Designing a minibinder against a Mytilus chitin-binding protein

The target is the chitin-binding type-2 domain-containing protein from Mytilus.

Target sequence: MTIHSDQVVGLTSPRASNLHICTGFIGNLAGDIKVQIQLAGNDNYQTIIPTYTTITDTTENCGIKRVLKFWIGFTVAMYNATIRCRVTNGLHQDVSPIYSNSETLYLVSNDFCNQNYNGTIENRYHHPTTCHRFVTCVANLPYVTACASGLCFRLETDRCDFCSLVKTCP

Starting binder sequence: MSEKEEMRKEAEEILKEIEKVLEKGEVSEDDIDRVIQELLSLMINDLEYLKMIVEVMKEKSDKDEKMKKIREILEEFMEKELN

All structures and binding effects described here come from computation rather than measurement.

Step 1. The binder's helix 2 takes two substitutions, Ile32 to Val and Asp33 to Glu. Ile32 only grazes the target's Ala139 and Tyr143, while Asp33 rests against its Leu141 and hydrogen-bonds to Tyr143. The pair is predicted to be damaging. The variant cannot be placed reliably on the target, so even these conservative changes may upset the starting fit.

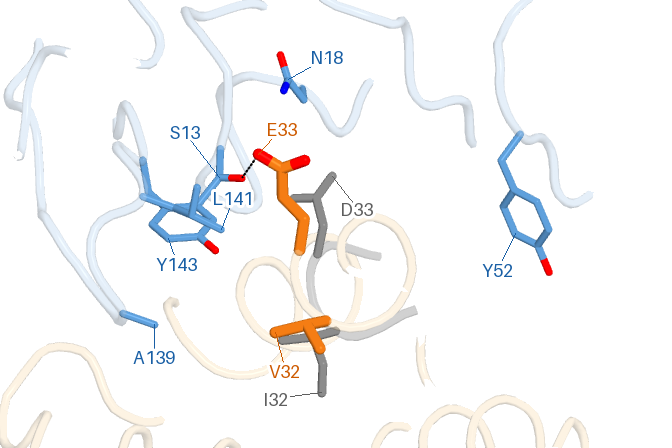
Ile32 to Val and Asp33 to Glu near target Ala139, Leu141 and Tyr143, with old side chains gray, new ones orange and target residues blue. Here and below, any dashes link polar atoms that lie close in one sampled model; some don't hold up in repeat predictions, and the text doesn't count them.

Step 2. The starting design, still the parent, takes Ile36 to Tyr and Leu40 to Met. Both old side chains lie against target Tyr143, with Ile36 also meeting Val138 and Leu40 meeting Ala16. The result is a predicted loss, with no dependable binding mode. Tyrosine may be too bulky for this nonpolar patch, though the methionine could also contribute.

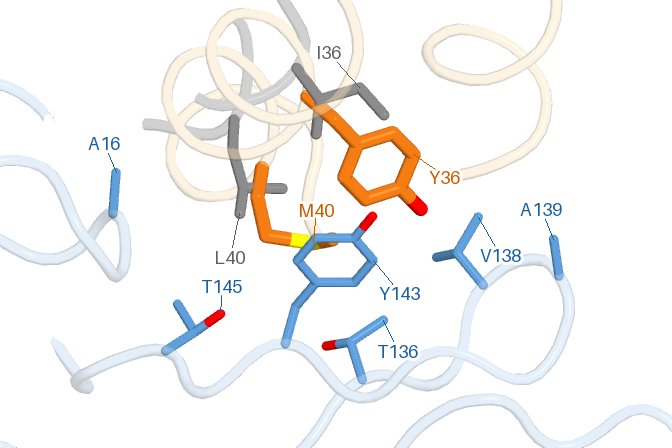
Ile36 to Tyr and Leu40 to Met beside target Ala16, Val138 and Tyr143.

Step 3. Ile36 to Ala shortens the side chain facing target Val138 and Tyr143, and Asn45 to Asp alters a loop residue with no consistent partner. The variant is predicted to bind worse, and its placement is uncertain. Alanine plausibly leaves unfilled space where isoleucine sat.

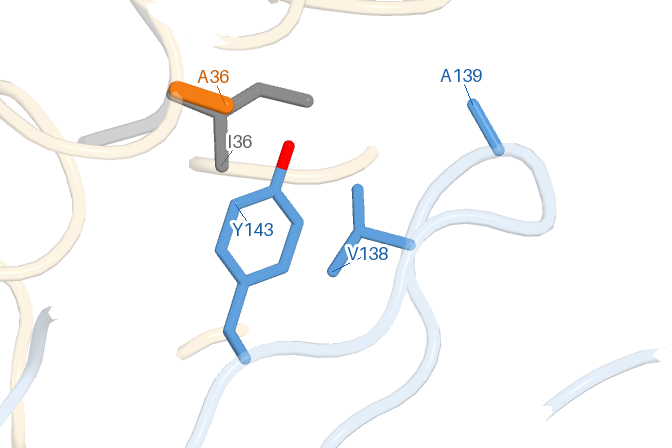
Ile36 to Ala near target Val138, Ala139 and Tyr143.

Step 4. Asp33 to Ser, Gln37 to Asn and Glu38 to Ala all fall in helix 2. On the target, Asp33 contacts Leu141 and Tyr143, Gln37 hydrogen-bonds to the Leu19 backbone and lies against Trp71 and Tyr143, and Glu38 forms a salt bridge with Lys69. This is a predicted loss, without a convincing complex. Shorter side chains probably cannot reach those partners.

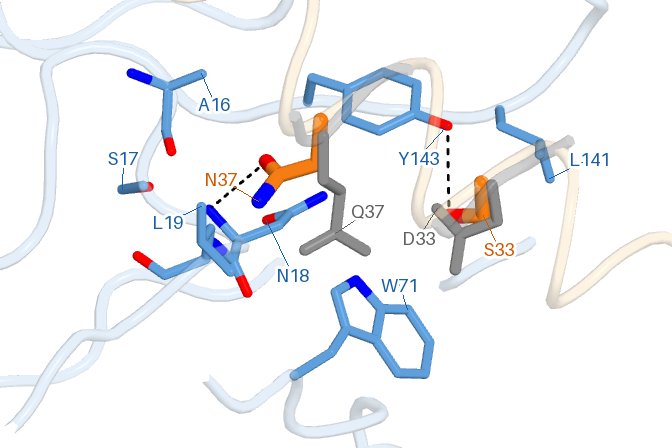
Gln37 to Asn and Asp33 to Ser near target Leu19, Trp71, Leu141 and Tyr143.

Step 5. Asp33 to Met replaces a hydrogen-bonding partner of target Tyr143, and Leu40 to Ile reshapes the residue against target Ala16 and Tyr143. Together they are predicted to be damaging. Again no clear binding mode emerges, and the separate effects cannot be told apart.

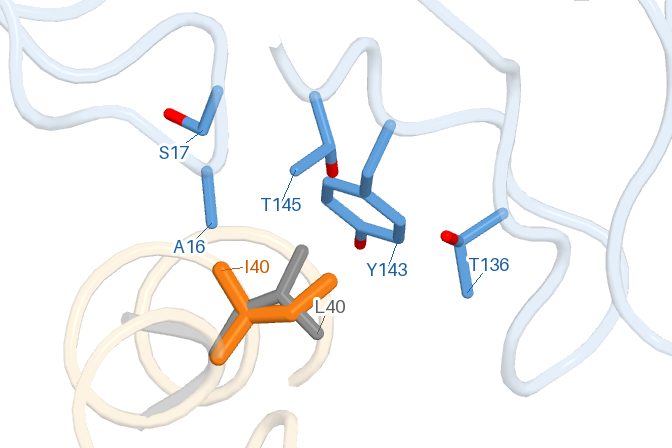
Leu40 to Ile, with the variant overlaid on the parent's pose, near target Ala16, Thr136 and Tyr143.

Step 6. Arg34 to Phe in helix 2 comes with Leu47 to Pro and Leu50 to Ser in helix 3. Arg34 leans on target Trp71, Leu47 on target Asn123 and Thr136, and Leu50 on target Val138. The outcome is a large predicted gain, and this variant becomes the parent. The binder shifts, so that Phe34 meets the target's Leu19, Tyr52 and Trp71, Pro47 meets its Asp158, and Ser50 skims its Arg124. Binder Leu40 and Ser41 pick up target Thr136 and Arg15 respectively, while binder Glu29 and Lys51 lose contacts. An aromatic ring should suit the largely aromatic cluster around position 34, but the helix 3 substitutions may matter as much.

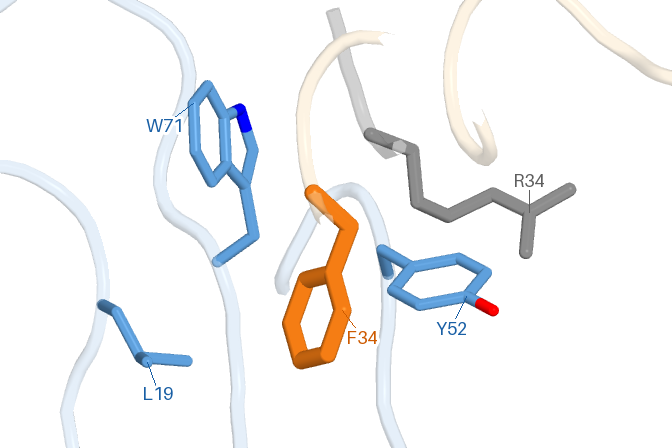
Arg34 to Phe among target Leu19, Tyr52 and Trp71.

Step 7. The substitutions are Asp33 to Gln, Ile44 to Pro and Lys68 to Arg. Asp33 now contacts target Trp71 and Tyr143. Ile44, in the loop, hydrogen-bonds through its backbone to target Arg124 and touches Phe134, Thr145 and Cys160, while Lys68 in helix 4 has no regular partner. The set is predicted to be advantageous and is carried forward. Gln33 lies against target Trp71 and Leu141, Pro44 keeps Arg124 and Phe134, and binder Asn45 trades its bond to target Arg159 for one to the Cys160 backbone. Proline may stiffen the loop in a useful shape.

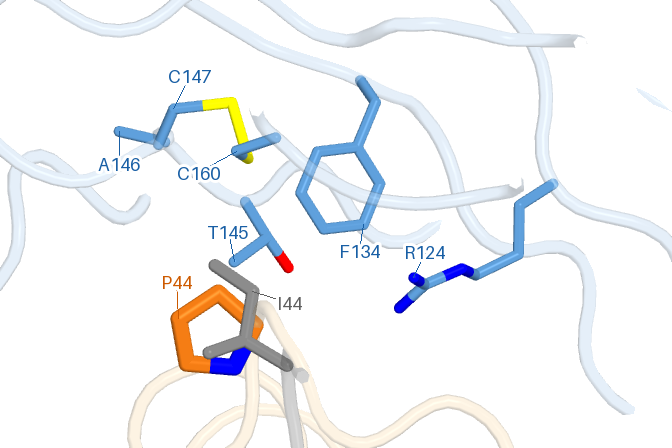
Ile44 to Pro near target Arg124, Phe134, Thr145 and Cys160.

Step 8. Ser41 to Arg replaces a residue hydrogen-bonded to target Arg15 and Ser17, and Ser50 to Thr enlarges one that brushes target Arg124 and Thr136. The variant is predicted to bind worse. Arg41 reaches target Pro14 and Leu19, but the serine's bonds go, along with binder Glu10's salt bridge to Arg15 and binder Gln37's bond to the target Val144 backbone. A long, positive side chain probably disturbs the Arg15 loop.

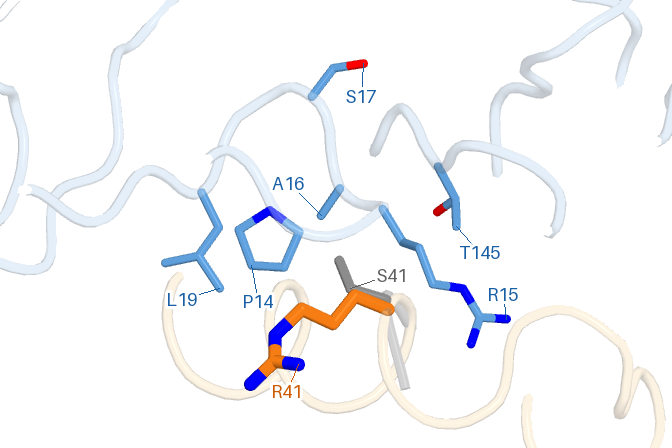
Ser41 to Arg beside target Pro14, Arg15, Ser17 and Leu19.

Step 9. Ser41 to Asn, Leu42 to Trp and Pro44 to Phe add bulk around the end of helix 2. On the target, Ser41 bonds to Arg15 and Ser17, Leu42 grazes Arg15, and Pro44 engages Arg124 and Phe134. A large predicted loss follows. The binder moves, and although Asn41 keeps Arg15, neither new ring finds a lasting partner. Binder Phe34 also leaves target Leu19, suggesting that changes here can unsettle the far side of the interface.

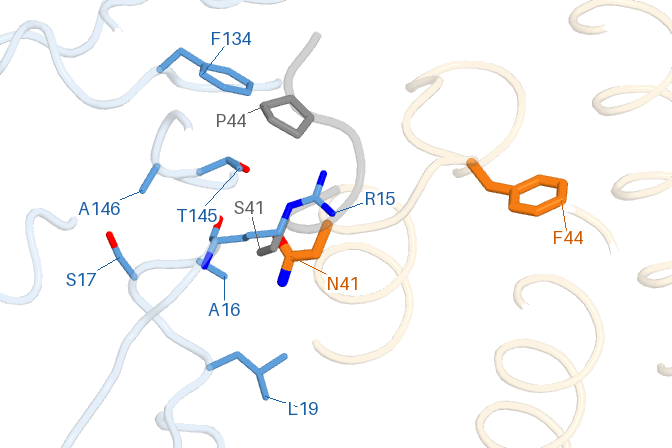
Ser41 to Asn and Pro44 to Phe near target Arg15, Ser17 and Phe134.

Step 10. Met7 to Glu, in helix 1, accompanies Phe34 to Val and Leu40 to Gln. Met7 skims target Arg15, Phe34 sits among target Leu19, Tyr52 and Trp71, and Leu40 covers target Thr136 and Tyr143. The combination is predicted to be damaging. Glu7 remains peripheral, Val34 misses Trp71, and Gln40 hydrogen-bonds to Thr136 but gives up Tyr143. The new bond apparently does not repay the lost packing against aromatic rings.

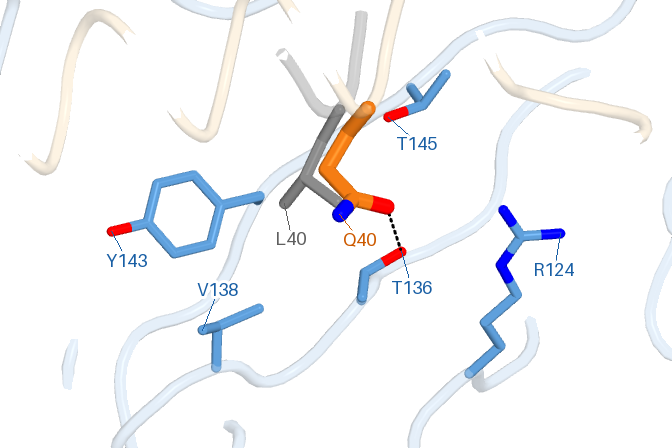
Leu40 to Gln near target Thr136 and Tyr143.

Step 11. Glu13 to Gln changes a residue with no regular target partner. With it come Phe34 to Tyr, facing target Leu19, Tyr52 and Trp71, and Ile36 to Arg, facing target Val138 and Tyr143. The variant is predicted to bind much worse and has no trustworthy placement. Burying a charge at position 36 is a likely cost, though the added hydroxyl at 34 could also interfere.

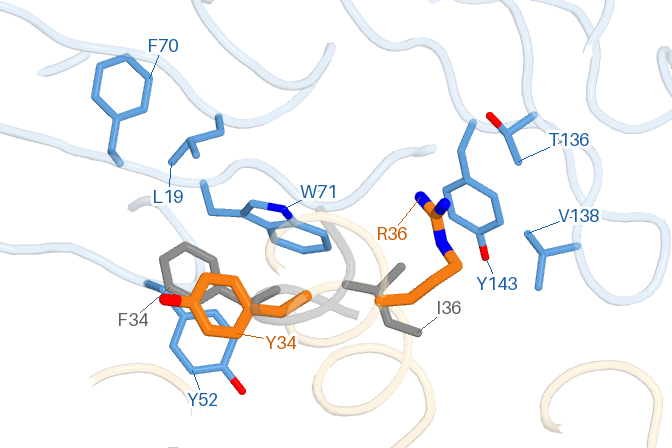
Phe34 to Tyr and Ile36 to Arg near target Leu19, Tyr52, Trp71, Val138 and Tyr143.

Step 12. This step combines Asp31 to Trp, Ser41 to Arg and Ile53 to Gln. On the target, Asp31 hydrogen-bonds to Tyr52, Ser41 bonds to Arg15 and Ser17, and Ile53 brushes Val138. The predicted loss is large. Trp31 merely rests on Tyr52, Arg41 presses against Arg15, Ala16 and Leu19, and binder Pro44 leaves target Phe134. Bulk seems a poor replacement for the short polar contacts.

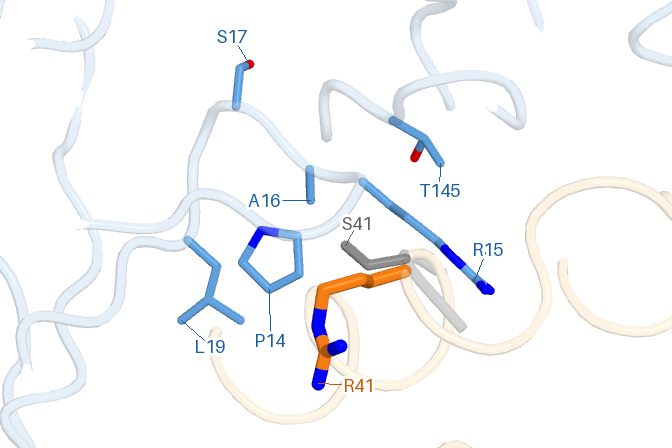
Ser41 to Arg beside target Arg15, Ala16, Ser17 and Leu19.

Step 13. Asp30 to Glu lengthens a side chain that just reaches target Thr51 and Tyr52, and Val54 to Ala trims a helix 3 residue against target Val138. The pair is predicted to be advantageous, giving a new parent. Both positions keep their partners, and binder Pro47 adds target Arg124. Alanine might let helix 3 settle closer, but the contacts explain little.

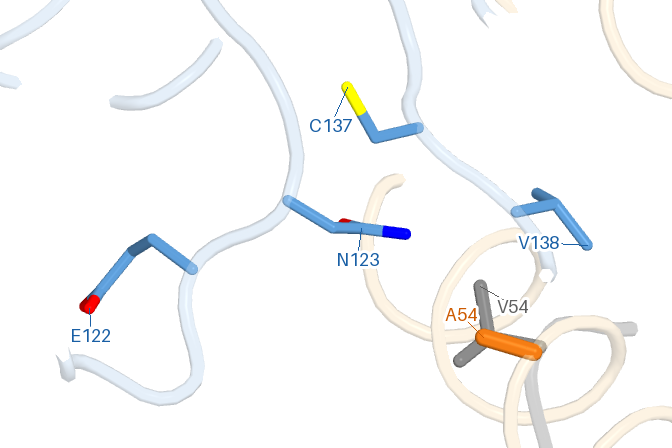
Val54 to Ala near target Asn123 and Val138.

Step 14. Next come Asp31 to Glu, Asp46 to Ala and Glu59 to Ser. Asp31 hydrogen-bonds to target Tyr52, the loop residue Asp46 grazes target Arg124, and Glu59 has no consistent partner. The variant is predicted to bind much worse. Glu31 touches Tyr52 without the hydrogen bond, binder Asn45 loses target Cys160, and binder Pro47 loses target Asp158 and Arg159. Asp46 may support the turn into helix 3, as aspartates often do just before a helix.

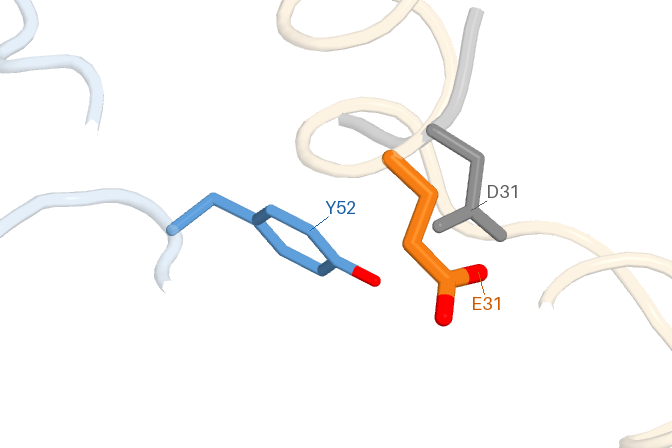
Asp31 to Glu beside target Tyr52.

Step 15. Val21 to Ile, Asp46 to Ala and Lys51 to Arg alter residues with only glancing target contacts: Val21 with Tyr52, Asp46 with Arg124, and Lys51 with Ile121, Asn123 and Asp158. The result is a large predicted loss. Arg51 gains a salt bridge to target Glu122, yet binder Pro44, Asn45 and Pro47 lose target Phe134, Cys160 and Arg124 respectively. A second disturbed loop with Ala46 supports a structural role for the aspartate, without proving it.

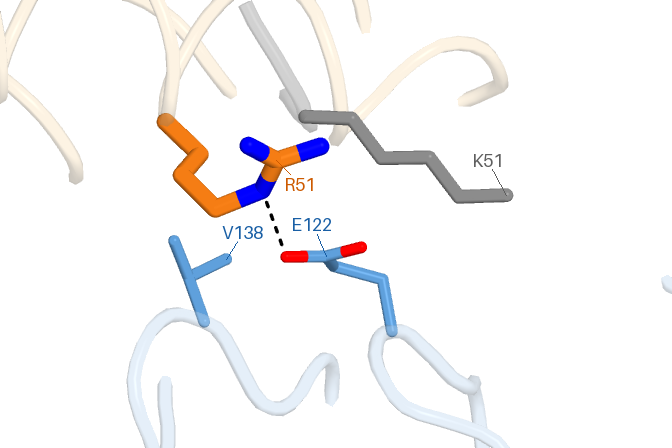
Lys51 to Arg near target Glu122 and Val138, with the old binder overlaid on the new pose.

Step 16. The parent takes Ile36 to Val, Ser41 to Arg and Pro44 to Ala. On the target, Ile36 spans Val138 and Tyr143, Ser41 now only skims Arg15 and Thr145, and Pro44 holds Arg124 and Phe134. These are predicted to be strongly damaging. Val36 falls short of Val138, Ala44 keeps the backbone bond but loses Phe134, and Arg41 sits close to the like-charged Arg15. Lost packing and repulsion probably add up.

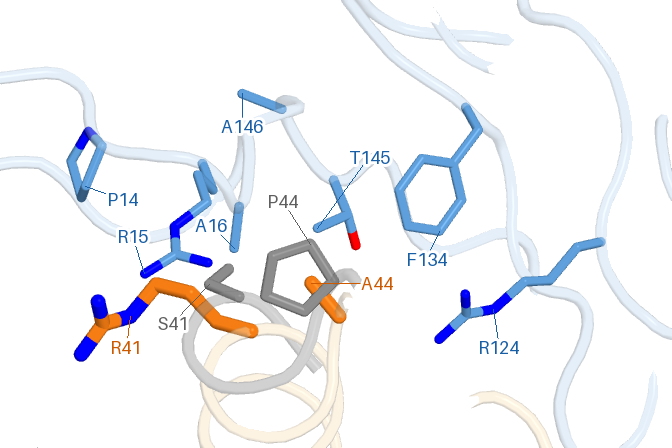
Pro44 to Ala and Ser41 to Arg near target Arg15, Arg124 and Phe134.

Step 17. Glu30 to Arg, Phe34 to Leu and Ala54 to Gln are made together. Glu30 brushes target Thr51 and Tyr52, Phe34 contacts target Leu19, Tyr52, Lys69 and Trp71, and Ala54 meets target Val138. The variant is predicted to bind worse. Arg30 rests on Tyr52 and Gln54 bonds to the target Ala139 backbone, but Leu34 retains only Tyr52, and binder Asn45 loses target Cys160. Like valine, leucine seems unable to match the ring's reach.

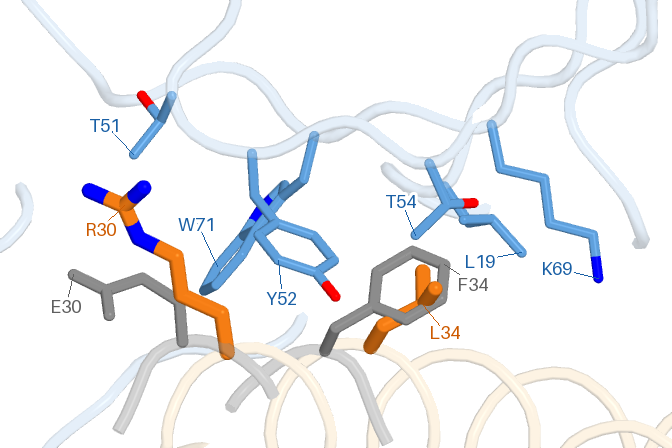
Phe34 to Leu and Glu30 to Arg near target Leu19, Tyr52, Lys69 and Trp71.

The best design is the one from step 13, which accumulates the substitutions of steps 6, 7 and 13. It has a confidently modelled interface and is predicted to bind far better than the start.

Final binder sequence: MSEKEEMRKEAEEILKEIEKVLEKGEVSEEDIQFVIQELLSLMPNDPEYSKMIAEVMKEKSDKDEKMRKIREILEEFMEKELN

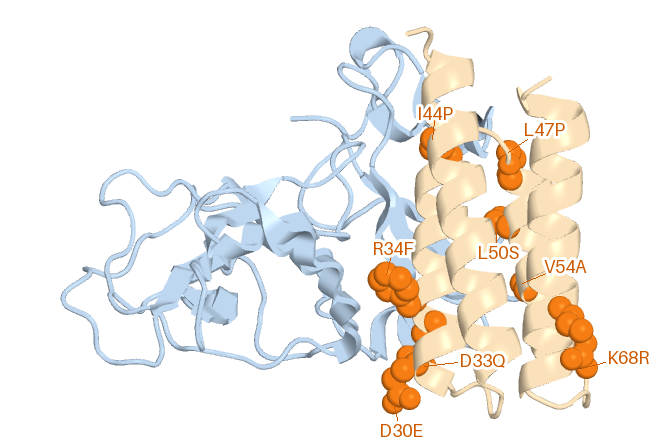
The whole final complex, with the target pale blue, the binder pale orange and side chains that differ from the start as orange spheres.

No substitution was tested alone, so the preferences of this target are inferred from combinations. The predictions favor a mostly nonpolar face on binder helix 2: Phe34 among target Leu19, Tyr52, Lys69 and Trp71, Ile36 across target Val138 and Tyr143, and Leu40 on target Thr136 and Tyr143. Uncharged polar side chains flank these, with Gln33 against target Trp71, Phe74 and Leu141, and Gln37 bonded to the target Val144 backbone. Around the rim, acidic binder residues are favored: Asp31 for target Tyr52, Glu10 for Arg15, and Glu17 and Glu38 for Lys69.

Beyond helix 2, the predictions favor a compact loop, with binder Pro44 on target Arg124 and Phe134, Asn45 bonded to the target Cys160 backbone, Asp46 retained, and Pro47 against target Arg124, Asp158 and Arg159. Binder Ala54 and Met57 supply nonpolar cover for target Val138. They disfavor arginine at binder position 41, smaller aliphatic side chains at 34, resizing or charging 36, bulky rings at 42 and 44, and new polar contacts that come at the expense of this packing.